The target here is the single-stranded DNA binding protein Ssb-like OB fold domain-containing protein from *Candidatus* Bathyarchaeota archaeon; OB folds are small β-barrels, many of which bind nucleic acids.

Target sequence: MPTPQPLEQERYQKKQQIDNLRFGMKGIDVKAKIVEVPPIKPGITRWGTECYVSNAMIADETGSIRLSLWNKQIDKVRVGDEVELTNCSVSRFAGQPQLRLRRKSTMSVINHLQREAS

The starting binder is a nanobody, so most of its contacts should come from three loops, CDR1 to CDR3. Residues are numbered sequentially along the chain, not by an antibody scheme.

Starting binder sequence: QVQLQESGGGLVQAGGSLTLSCAVSGLTSDSVVIGWFRQAPGKEREFVAAIIWNIGLTYYTDSVKGRFTISRDNAKNTVFLQMNSLKPEDTAVYYCAADVNLRSGAFSNEGLYDYWGQGTQVTVSS

In silico complex, binder last:
């Protein structure tokens, strides 16, 4: 029987704690709360399309990490929301680790800290 | 500039309880982490607990889970550490600290915290 343990290891590693995230990691799942959503920065992609980015901060019980949110993703979250992220990767930006949503990633808001604003 | 002042330390019997306070002044944002660390004689300072001020999210080192509770009172700009079921190994100087730049990293990493209080002694007798 081959060693099918990668799937079992993925199950045991499905939830990654933020303090274990390292540059280059891929296919990671994180459950965390939104700590900060800075004002959006408008821009143009290398393909000439408009984009908007916010480098949010998220935290779990071990630490915090920046999360790049793009375009409509920014509107899906508020400070205090609990989110579940799947299939993320860790990159480096400005000397700091940063969590990125990839094409196959998901982001779900699973709890709001307060009811919908105004 | 941010200032932190601990209070509430003292001598307590094993099994007893004590509440520490950390008065925080000079914050310009509520996106900050307040942490408690402790240092026993002859030992390295170690992480105890942290709270993210604006959302109330809390974290604990394993040895204090279920016995210690960190909380905040926004009206008084104060963070509390409620310590129950105290043990002699909890004897230490307790420090509060603030990460006002909200850096990526582990809450247990002392290097993330910009400001530190003077410390308050907790002594747990057996």
């Amino acid at each position: 029987m081959p060693t099918p343990q990668p799937l079992e290891q993925e199950r045991y590693q499905k939830k990654q704690q933020i303090d274990n995230l390292r540059f280059g990691m891929k296919g990671i799942d994180v459950k965390a709360k939104i700590v900060e959503v800075p004002p959006i920065k408008p821009g143009i992609t290398r393909w000439g399309t408009e984009c908007y980015v916010s480098n949010a901060m998220i935290a779990d019980e071990t630490g915090s990490i920046r999360l790049s949110l793009w375009n409509k993703q920014i509107d899906k979250v508020r400070v205090g929301d609990e989110v579940e992220l799947t299939n993320c990767s860790v990159s480096r930006f400005a000397g700091q680790p940063q969590l990125r949503l990839r094409r196959k990633s998901t982001m779900s808001v699973i709890n709001h800290l307060q009811r919908e604003a105004s | 500039q941010v200032q932190l002042q601990e209070s509430g330390g003292g001598l307590v019997q094993a099994g007893g309880s004590l509440t520490l306070s950390c008065a925080v002044s000079g914050l310009t944002s509520d996106s900050v982490v307040i942490g408690w660390f402790r240092q026993a004689p002859g030992k390295e300072r170690e992480f105890v607990a942290a709270i993210i001020w604006n959302i109330g999210l809390t974290y604990y080192t394993d040895s204090v889970k279920g016995r210690f509770t960190i909380s905040r009172d926004n009206a008084k700009n104060t963070v509390f550490l409620q310590m129950n079921s105290l043990k002699p190994e909890d004897t230490a100087v307790y420090y509060c600290a603030a990460d006002v730049n909200l850096r990526s990293g582990a809450f247990s990493n002392e290097g993330l915290y910009d400001y530190w209080g003077q410390g308050t002694q907790v002594t747990v007798s057996s």

Structures and binding effects alike were computed with a structure prediction model, and nothing was measured.

In the starting pose, the binder's CDR2 and CDR3 lie across strands of the target. In CDR2, I52 and I55 rest against target V35, I55 also touches L113, and the side chain of N54 hydrogen-bonds to V35's backbone. L57 covers target K33 and A59, while Y59 reaches D60 and E61. In CDR3, L102 sits on target M57, R103 and G105 make backbone hydrogen bonds to S64, and S104 nestles against I65 and P97 while its side chain bonds to R66's backbone. F107 lies over E61, T62 and G63. The target surface is therefore mixed: greasy patches, exposed backbone and several charges. Each trial below was built on the best design so far, which I'll call the reference.

Trial 1 combined V33R in CDR1 with L102M in CDR3. V33 had no steady contact with the target, and L102 sat against target M57. The pair is predicted to boost binding, so both substitutions were carried forward. R33 now hydrogen-bonded to target S64, and M102 stayed on M57. Nearby, binder L57 moved its contact from target K33 to D60, and Y59 also touched T62. The likely gain is a long polar side chain reaching a polar partner that valine could not, but the two substitutions weren't tested apart.

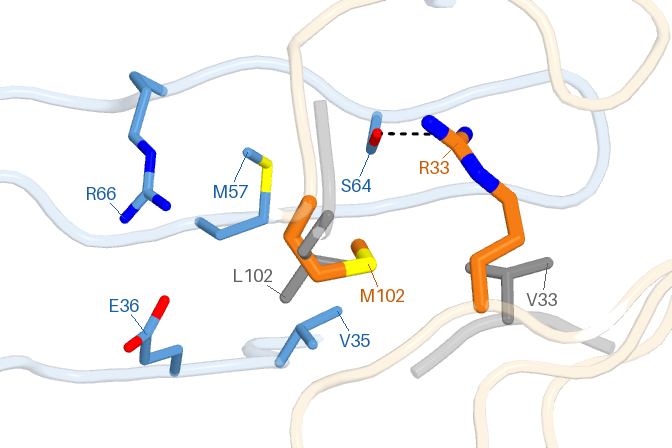
Close-up of V33R/L102M with target residues V35, E36, M57, S64 and R66; the old side chains are gray, the new ones orange and the target blue. These views use one predicted model apiece and draw its polar contacts as dashes; the text counts only contacts that most of the models share.

Trial 2 put S31R in CDR1 together with S104Y in CDR3. In the reference, S31 rested on target E36, while S104 touched I65 and used its side chain to hydrogen-bond to the backbone of R66 and P97. The double variant is far less likely to bind, by the model, and the reference stayed put. The model could not place either new side chain with confidence, so there are no contacts to interpret. Tyrosine's bulk in a spot that held a small serine is one plausible problem, but the arginine can't be ruled out.

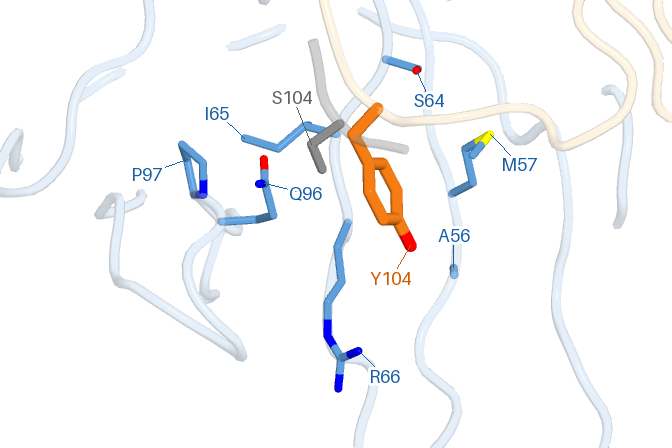
Close-up of S104Y with target residues A56, M57, S64, I65, R66, Q96 and P97.

Trial 3 was a single substitution, F107P, near the end of CDR3. F107 lay over target E61, T62 and G63 and shared a backbone-to-backbone hydrogen bond with T62. Swapping it for proline is predicted to improve binding, and P107 joined the reference. That is surprising on contacts alone: P107 only grazed T62 and G63, and binder S104 lost its touch on I65 and its bond to P97's backbone. In return, Y59 contacted target D60 again, including a side-chain hydrogen bond to its backbone. The contacts don't really explain the gain; they show only that a large aromatic isn't needed here.

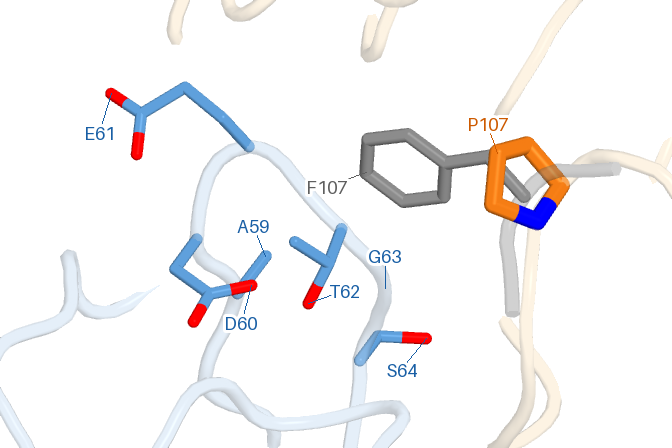
Close-up of F107P with target residues A59, D60, E61, T62, G63 and S64.

Trial 4 made three CDR3 substitutions, D99E/N101R/A106N. D99 had no steady contact, N101 had a marginal one with target R66, and A106 skimmed T62 and G63. The model expects stronger binding from the trio, and all three were kept. N106 sat against target D19 and hydrogen-bonded to it, with another side-chain bond to the backbone of T62. S104 recovered I65 and P97, including the bond to P97's backbone. E99 and R101 touched nothing steadily. The amide of N106 probably suits this polar corner better than alanine's methyl group, though the trio was only tested together.

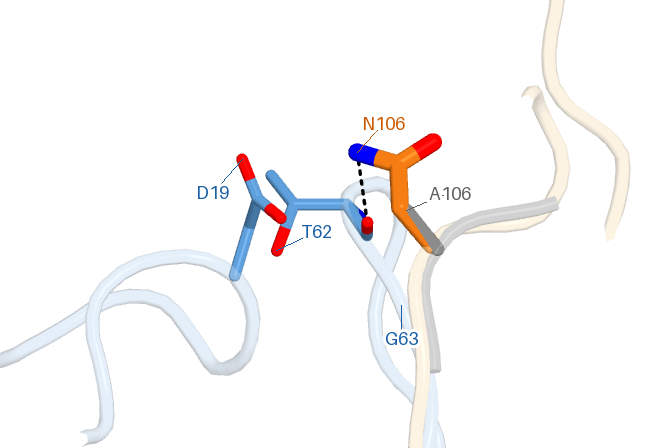
Close-up of A106N with target residues D19, T62 and G63.

Trial 5 tried S31K with I55L. S31 rested on target E36, and I55 covered K33 and V35. Predicted binding fell sharply, and neither substitution was kept. Yet K31 still lay against E36, and L55 still covered V35, trading K33 for G80. Binder L57 swapped target D60 for K33. On paper a lysine beside a glutamate looks attractive, and leucine is as greasy as isoleucine, so the contacts don't account for a loss this large.

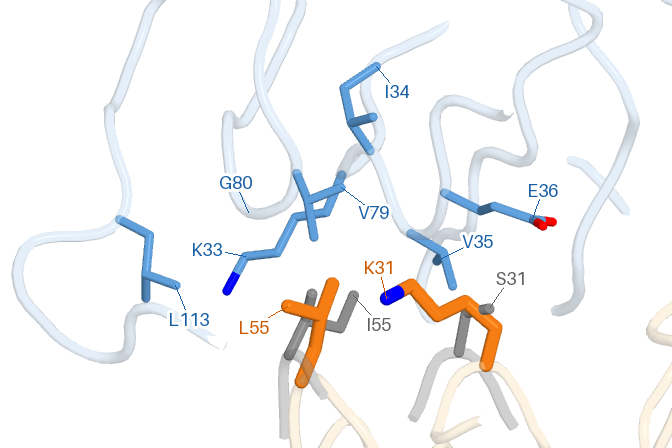
Close-up of S31K/I55L with target residues K33, I34, V35, E36, V79, G80 and L113.

Trial 6 changed three residues, R33T/I52K/N54L. These had supplied the hydrogen bond to target S64, the greasy contact with V35 and the side-chain bond to V35's backbone. The result is predicted to be far weaker binding, and the reference was unchanged. No reliable placement came out for any of the three. A plausible reading is a polarity mismatch, with a charged lysine facing a valine and a greasy leucine where an amide had met exposed backbone, but the trial can't apportion blame.

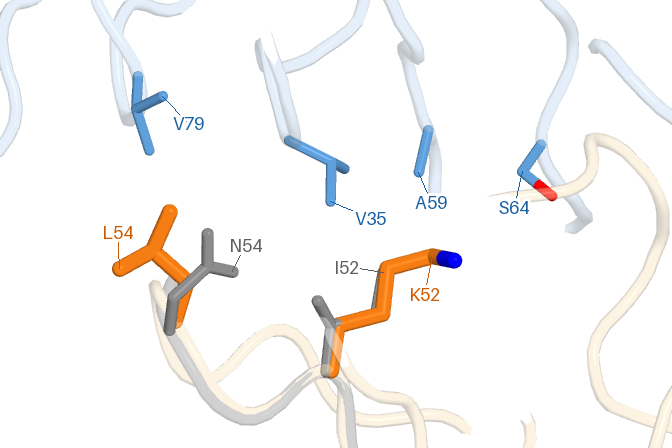
Close-up of I52K/N54L, the variant laid onto the earlier design's pose, with target residues V35, A59, S64 and V79.

Trial 7 returned to the same stretch of CDR2 with I52S/N54D. Again the residues at stake were the isoleucine on target V35 and the asparagine bonded to V35's backbone. The model predicts a severe drop in binding, and the pair was dropped. Once more, neither new side chain was placed confidently. Serine is smaller and more polar than isoleucine, so it probably covers V35 poorly; whether aspartate added to the damage is unknown.

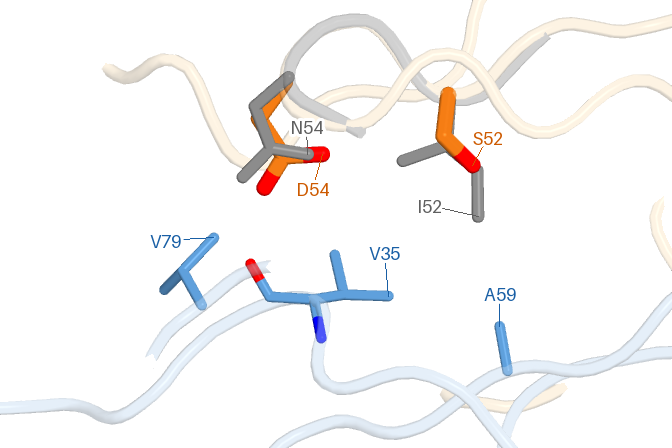
Close-up of I52S/N54D, the variant laid onto the earlier design's pose, with target residues V35, A59 and V79.

Trial 8 was L57K alone. L57 sat against target A59 and D60, and a lysine might have been hoped to pair with that aspartate. By the model, the variant is much less likely to bind, so L57 remained. The pose itself changed: K57 formed a salt bridge with target E50, away from the original contacts. My inference is that a charged side chain is a poor cover for A59, and here the substitution stands alone, so the loss belongs to it.

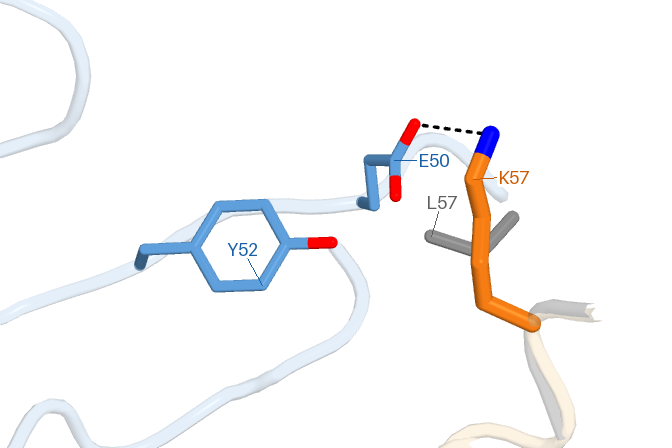
Close-up of L57K, the old binder laid onto the new pose, with target residues E50 and Y52.

Trial 9 trimmed two CDR3 side chains, S104A/N106G. S104 touched target I65 and P97 and hydrogen-bonded to the backbone of R66 and P97; N106 bonded to D19 and to T62's backbone. Predicted binding was essentially unchanged, and the reference was retained. A104 still covered I65 and P97, but the side-chain hydrogen bonds were gone, and G106 only skimmed T62 and G63. The backbone of G105 picked up an extra bond to S64. Polar groups can bond to water when unbound, so losing these bonds may cost little overall.

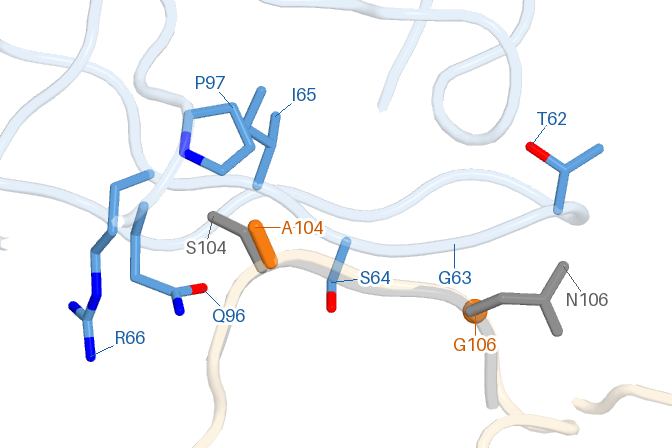
Close-up of S104A/N106G with target residues T62, G63, S64, I65, R66, Q96 and P97.

Trial 10 brought in R33W/S104Y/G105N. R33 hydrogen-bonded to target S64, S104 had the contacts just described, and G105 shared a backbone-to-backbone bond with S64. This combination is predicted to diminish binding severely, and nothing was carried forward. W33 lay against G63 instead of bonding to S64. Y104 reached I18, I65 and P97, and its side chain bonded to the backbone of D19 and L21. N105 kept its backbone bond, but M102 lost its own backbone bond to R66. More contacts at 104 did not rescue the design; the two large aromatics may simply be too bulky for a close fit.

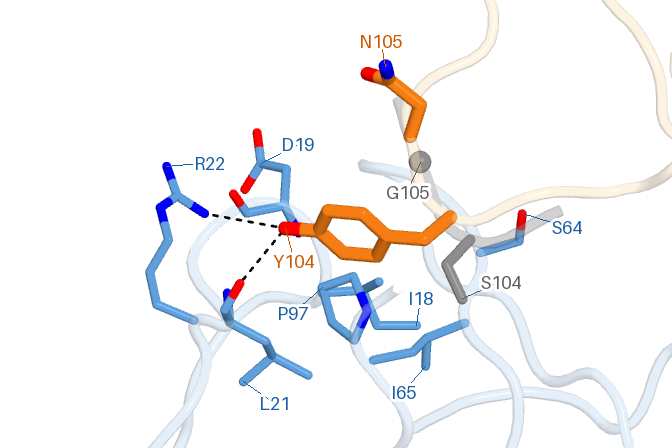
Close-up of S104Y/G105N with target residues I18, D19, L21, R22, S64, I65 and P97.

Trial 11 isolated position 52 with I52P. The isoleucine rested on target V35. The outcome was a large predicted loss, and I52 stayed. The model gave no trustworthy placement for P52. Proline has a smaller greasy surface to offer V35, which may be part of the story, but without a reliable pose that is only a guess.

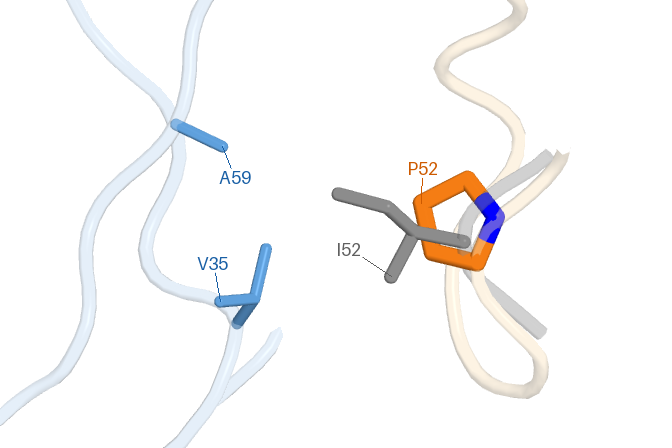
Close-up of I52P with target residues V35 and A59.

Trial 12 paired S31N with R103K. S31 touched target E36, and R103 contributed a backbone hydrogen bond to S64. The pair is less likely to bind, by the model, a clear loss though not among the largest, and the reference held. N31 gained a hydrogen bond to E36, and K103 kept the backbone bond. The losses were elsewhere: M102's backbone bond to R66, and S104's contact with I65 and bond to R66's backbone. The new bond evidently didn't compensate for whatever was lost, and the contacts don't say which substitution was responsible.

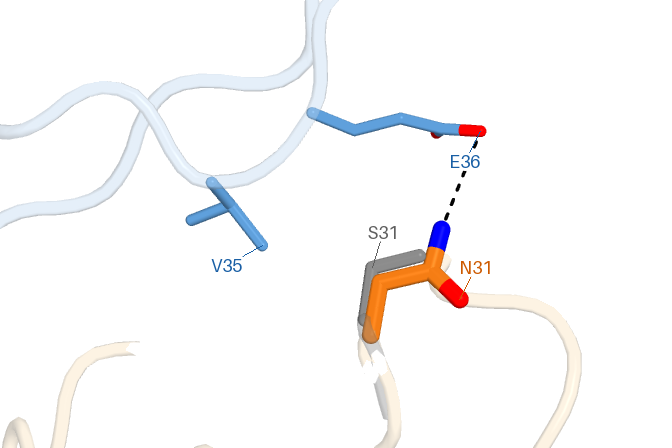
Close-up of S31N with target residues V35 and E36.

Trial 13 tested S31I by itself, again at the residue resting on target E36. Binding is predicted to suffer badly, so serine was kept. I31 had no steady contact at all. R33 lost its bond to S64, and S104 lost I65 and the bond to P97's backbone. A greasy side chain has little to offer a charged glutamate, which is a reasonable explanation for the missing contact.

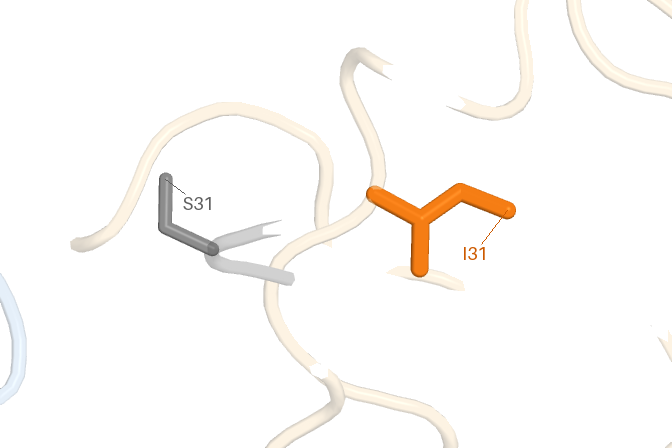
Close-up of S31I, the old binder laid onto the new pose; no target residue is close enough to be drawn.

Trial 14 joined S31D to L57Y. S31 touched target E36, and L57 covered A59 and D60. The model puts this pair far below the reference, and it went no further. Y57 actually looked good locally, covering A59, D60 and E61 and hydrogen-bonding to E61. D31, however, placed a negative charge close to E36. Repulsion there is the likeliest culprit, though Y57 was never tested alone.

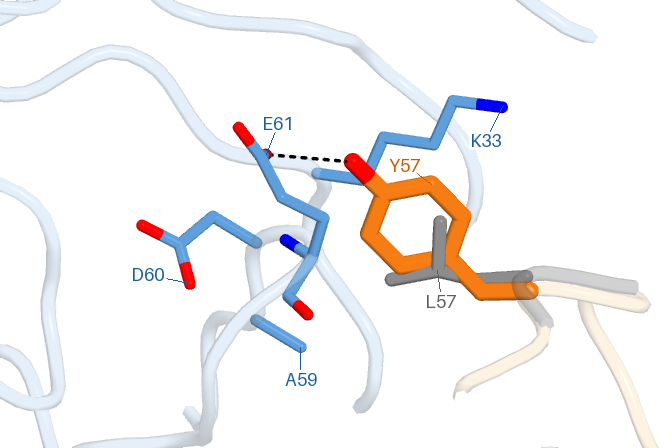
Close-up of L57Y with target residues K33, A59, D60 and E61.

Trial 15 changed CDR3 with M102K/S104H. M102 covered target V35 and M57 and made a backbone bond to R66; S104 had its usual contacts with I65, P97 and the neighboring backbone. Predicted binding dropped steeply, and both original residues stayed. K102 gained a salt bridge with E36 and kept M57, but it put a positive charge near R66. H104 touched I18, I65 and P97, and its backbone bonded to Q96. Binder S31 lost E36. The salt bridge may have been offset by the charge clash with R66.

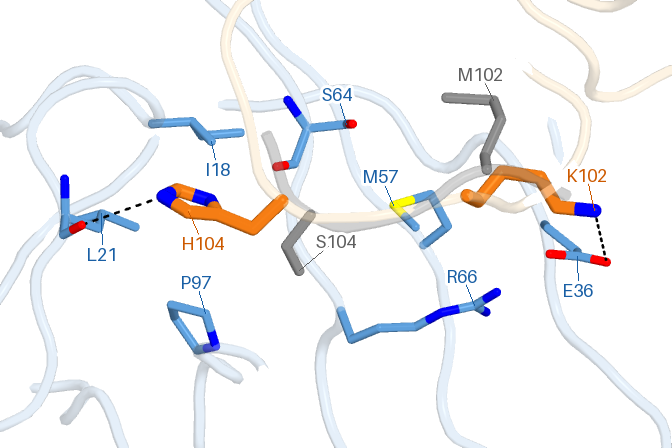
Close-up of M102K/S104H with target residues I18, L21, E36, M57, S64, R66 and P97.

Trial 16 used R33T/I55V, shortening two side chains. R33 bonded to target S64, and I55 covered K33 and V35. The pair is predicted to weaken binding, plainly but not drastically, and the reference was left alone. T33 had no steady contact, V55 kept only V35, and the backbone bond from R103 to S64 disappeared. Both new side chains are smaller and reach less of the target, which fits the loss.

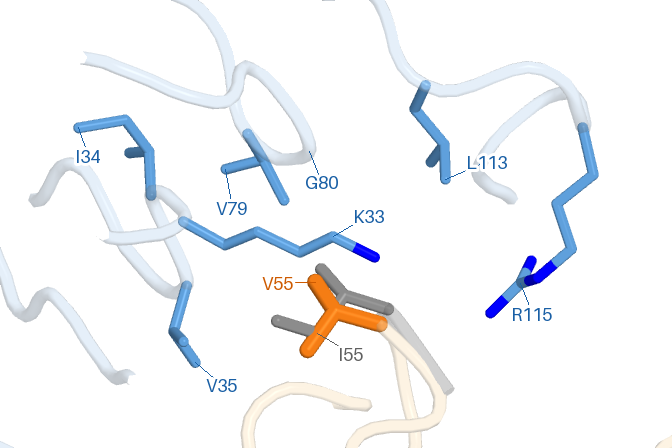
Close-up of I55V with target residues K33, I34, V35, V79, G80, L113 and R115.

Trial 17 combined Y59F/S104K/N106D. Y59 rested on target E61, S104 made its contacts around I65 and P97, and N106 bonded to D19 and T62's backbone. The model expects much poorer binding, and none of the three was adopted. F59 still covered E61, and K104 still touched I65 and P97, but K104 came near R22. D106 only skimmed D19, T62 and G63, with no hydrogen bonds. Like charges are the probable trouble: lysine near arginine, and aspartate facing aspartate.

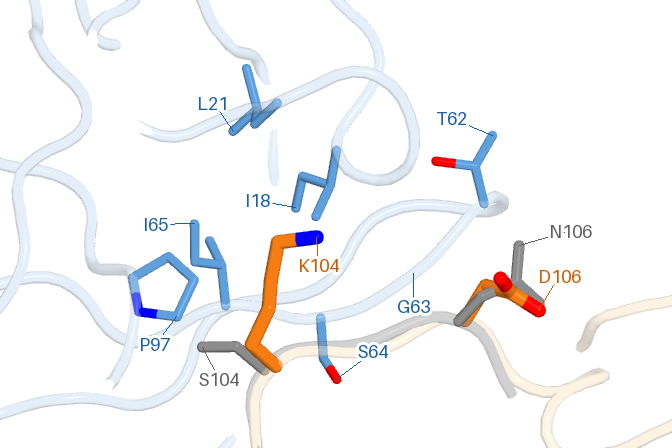
Close-up of S104K/N106D with target residues I18, L21, T62, G63, S64, I65 and P97.

Trial 18 put S31D with I55V. S31 touched target E36, and I55 covered K33 and V35. Binding is predicted to be greatly reduced, and the reference did not change. V55 kept both contacts and added a backbone bond to K33. D31 sat against E36 with like charge, and S104 lost I65 and P97. As V55's contacts held up, repulsion at E36 looks the likelier cause.

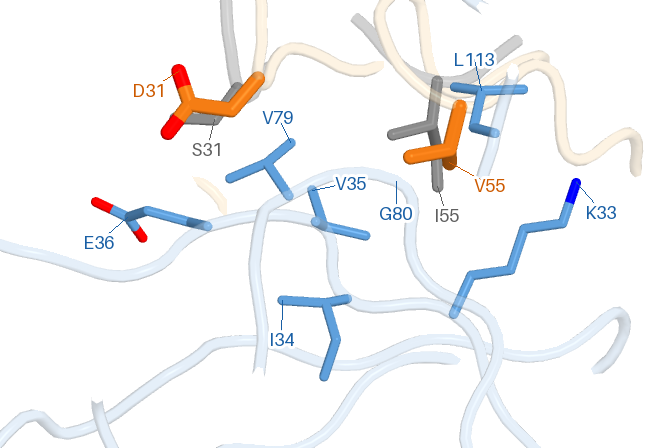
Close-up of S31D/I55V with target residues K33, I34, V35, E36, V79, G80 and L113.

The overall best is therefore the design from trial 4, carrying V33R/D99E/N101R/L102M/A106N/F107P. It is predicted to bind far better than the starting nanobody, and its modelled interface is confident.

Final binder sequence: QVQLQESGGGLVQAGGSLTLSCAVSGLTSDSVRIGWFRQAPGKEREFVAAIIWNIGLTYYTDSVKGRFTISRDNAKNTVFLQMNSLKPEDTAVYYCAAEVRMRSGNPSNEGLYDYWGQGTQVTVSS

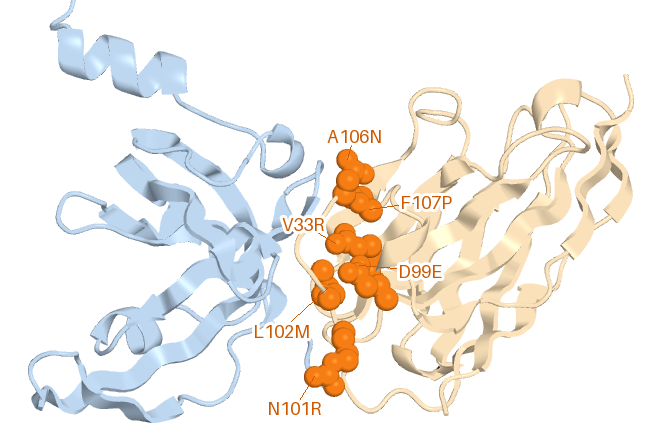
The whole final complex, with the target in pale blue, the binder in pale orange and the side chains that differ from the start as orange spheres.

So what do the predictions favor against this target? In CDR2, keep a greasy surface over target V35 and A59. I52 and L57 have the firmest support, since I52P and L57K each failed alone in the model. I55 looks best left as isoleucine, and N54 as the amide bonding to V35's backbone, although changes at both were only tested in company.

In CDR1, position 31 favors a small, neutral serine beside target E36. Isoleucine lost heavily alone, and arginine, lysine, asparagine and aspartate all sat in losing combinations; a negative charge there is especially hard to justify. Position 33 favors arginine, which can reach S64, with threonine and tryptophan both in weaker designs.

In CDR3, position 102 wants an uncharged, flexible greasy side chain such as methionine over M57. Position 104 wants something small against I65 and P97: serine or possibly alanine, but not tyrosine, histidine or lysine. At 106, asparagine can bond to D19, yet glycine was tolerated alongside S104A, so that bond is useful rather than clearly essential; aspartate is best avoided. Position 107 favored proline over phenylalanine in a clean single test, for reasons the contacts leave open.

The broader lesson is that a new contact is not automatically a gain. Several variants added a hydrogen bond or salt bridge and still lost in the predictions, so judge a substitution by what the whole interface keeps, not only by what the new side chain touches.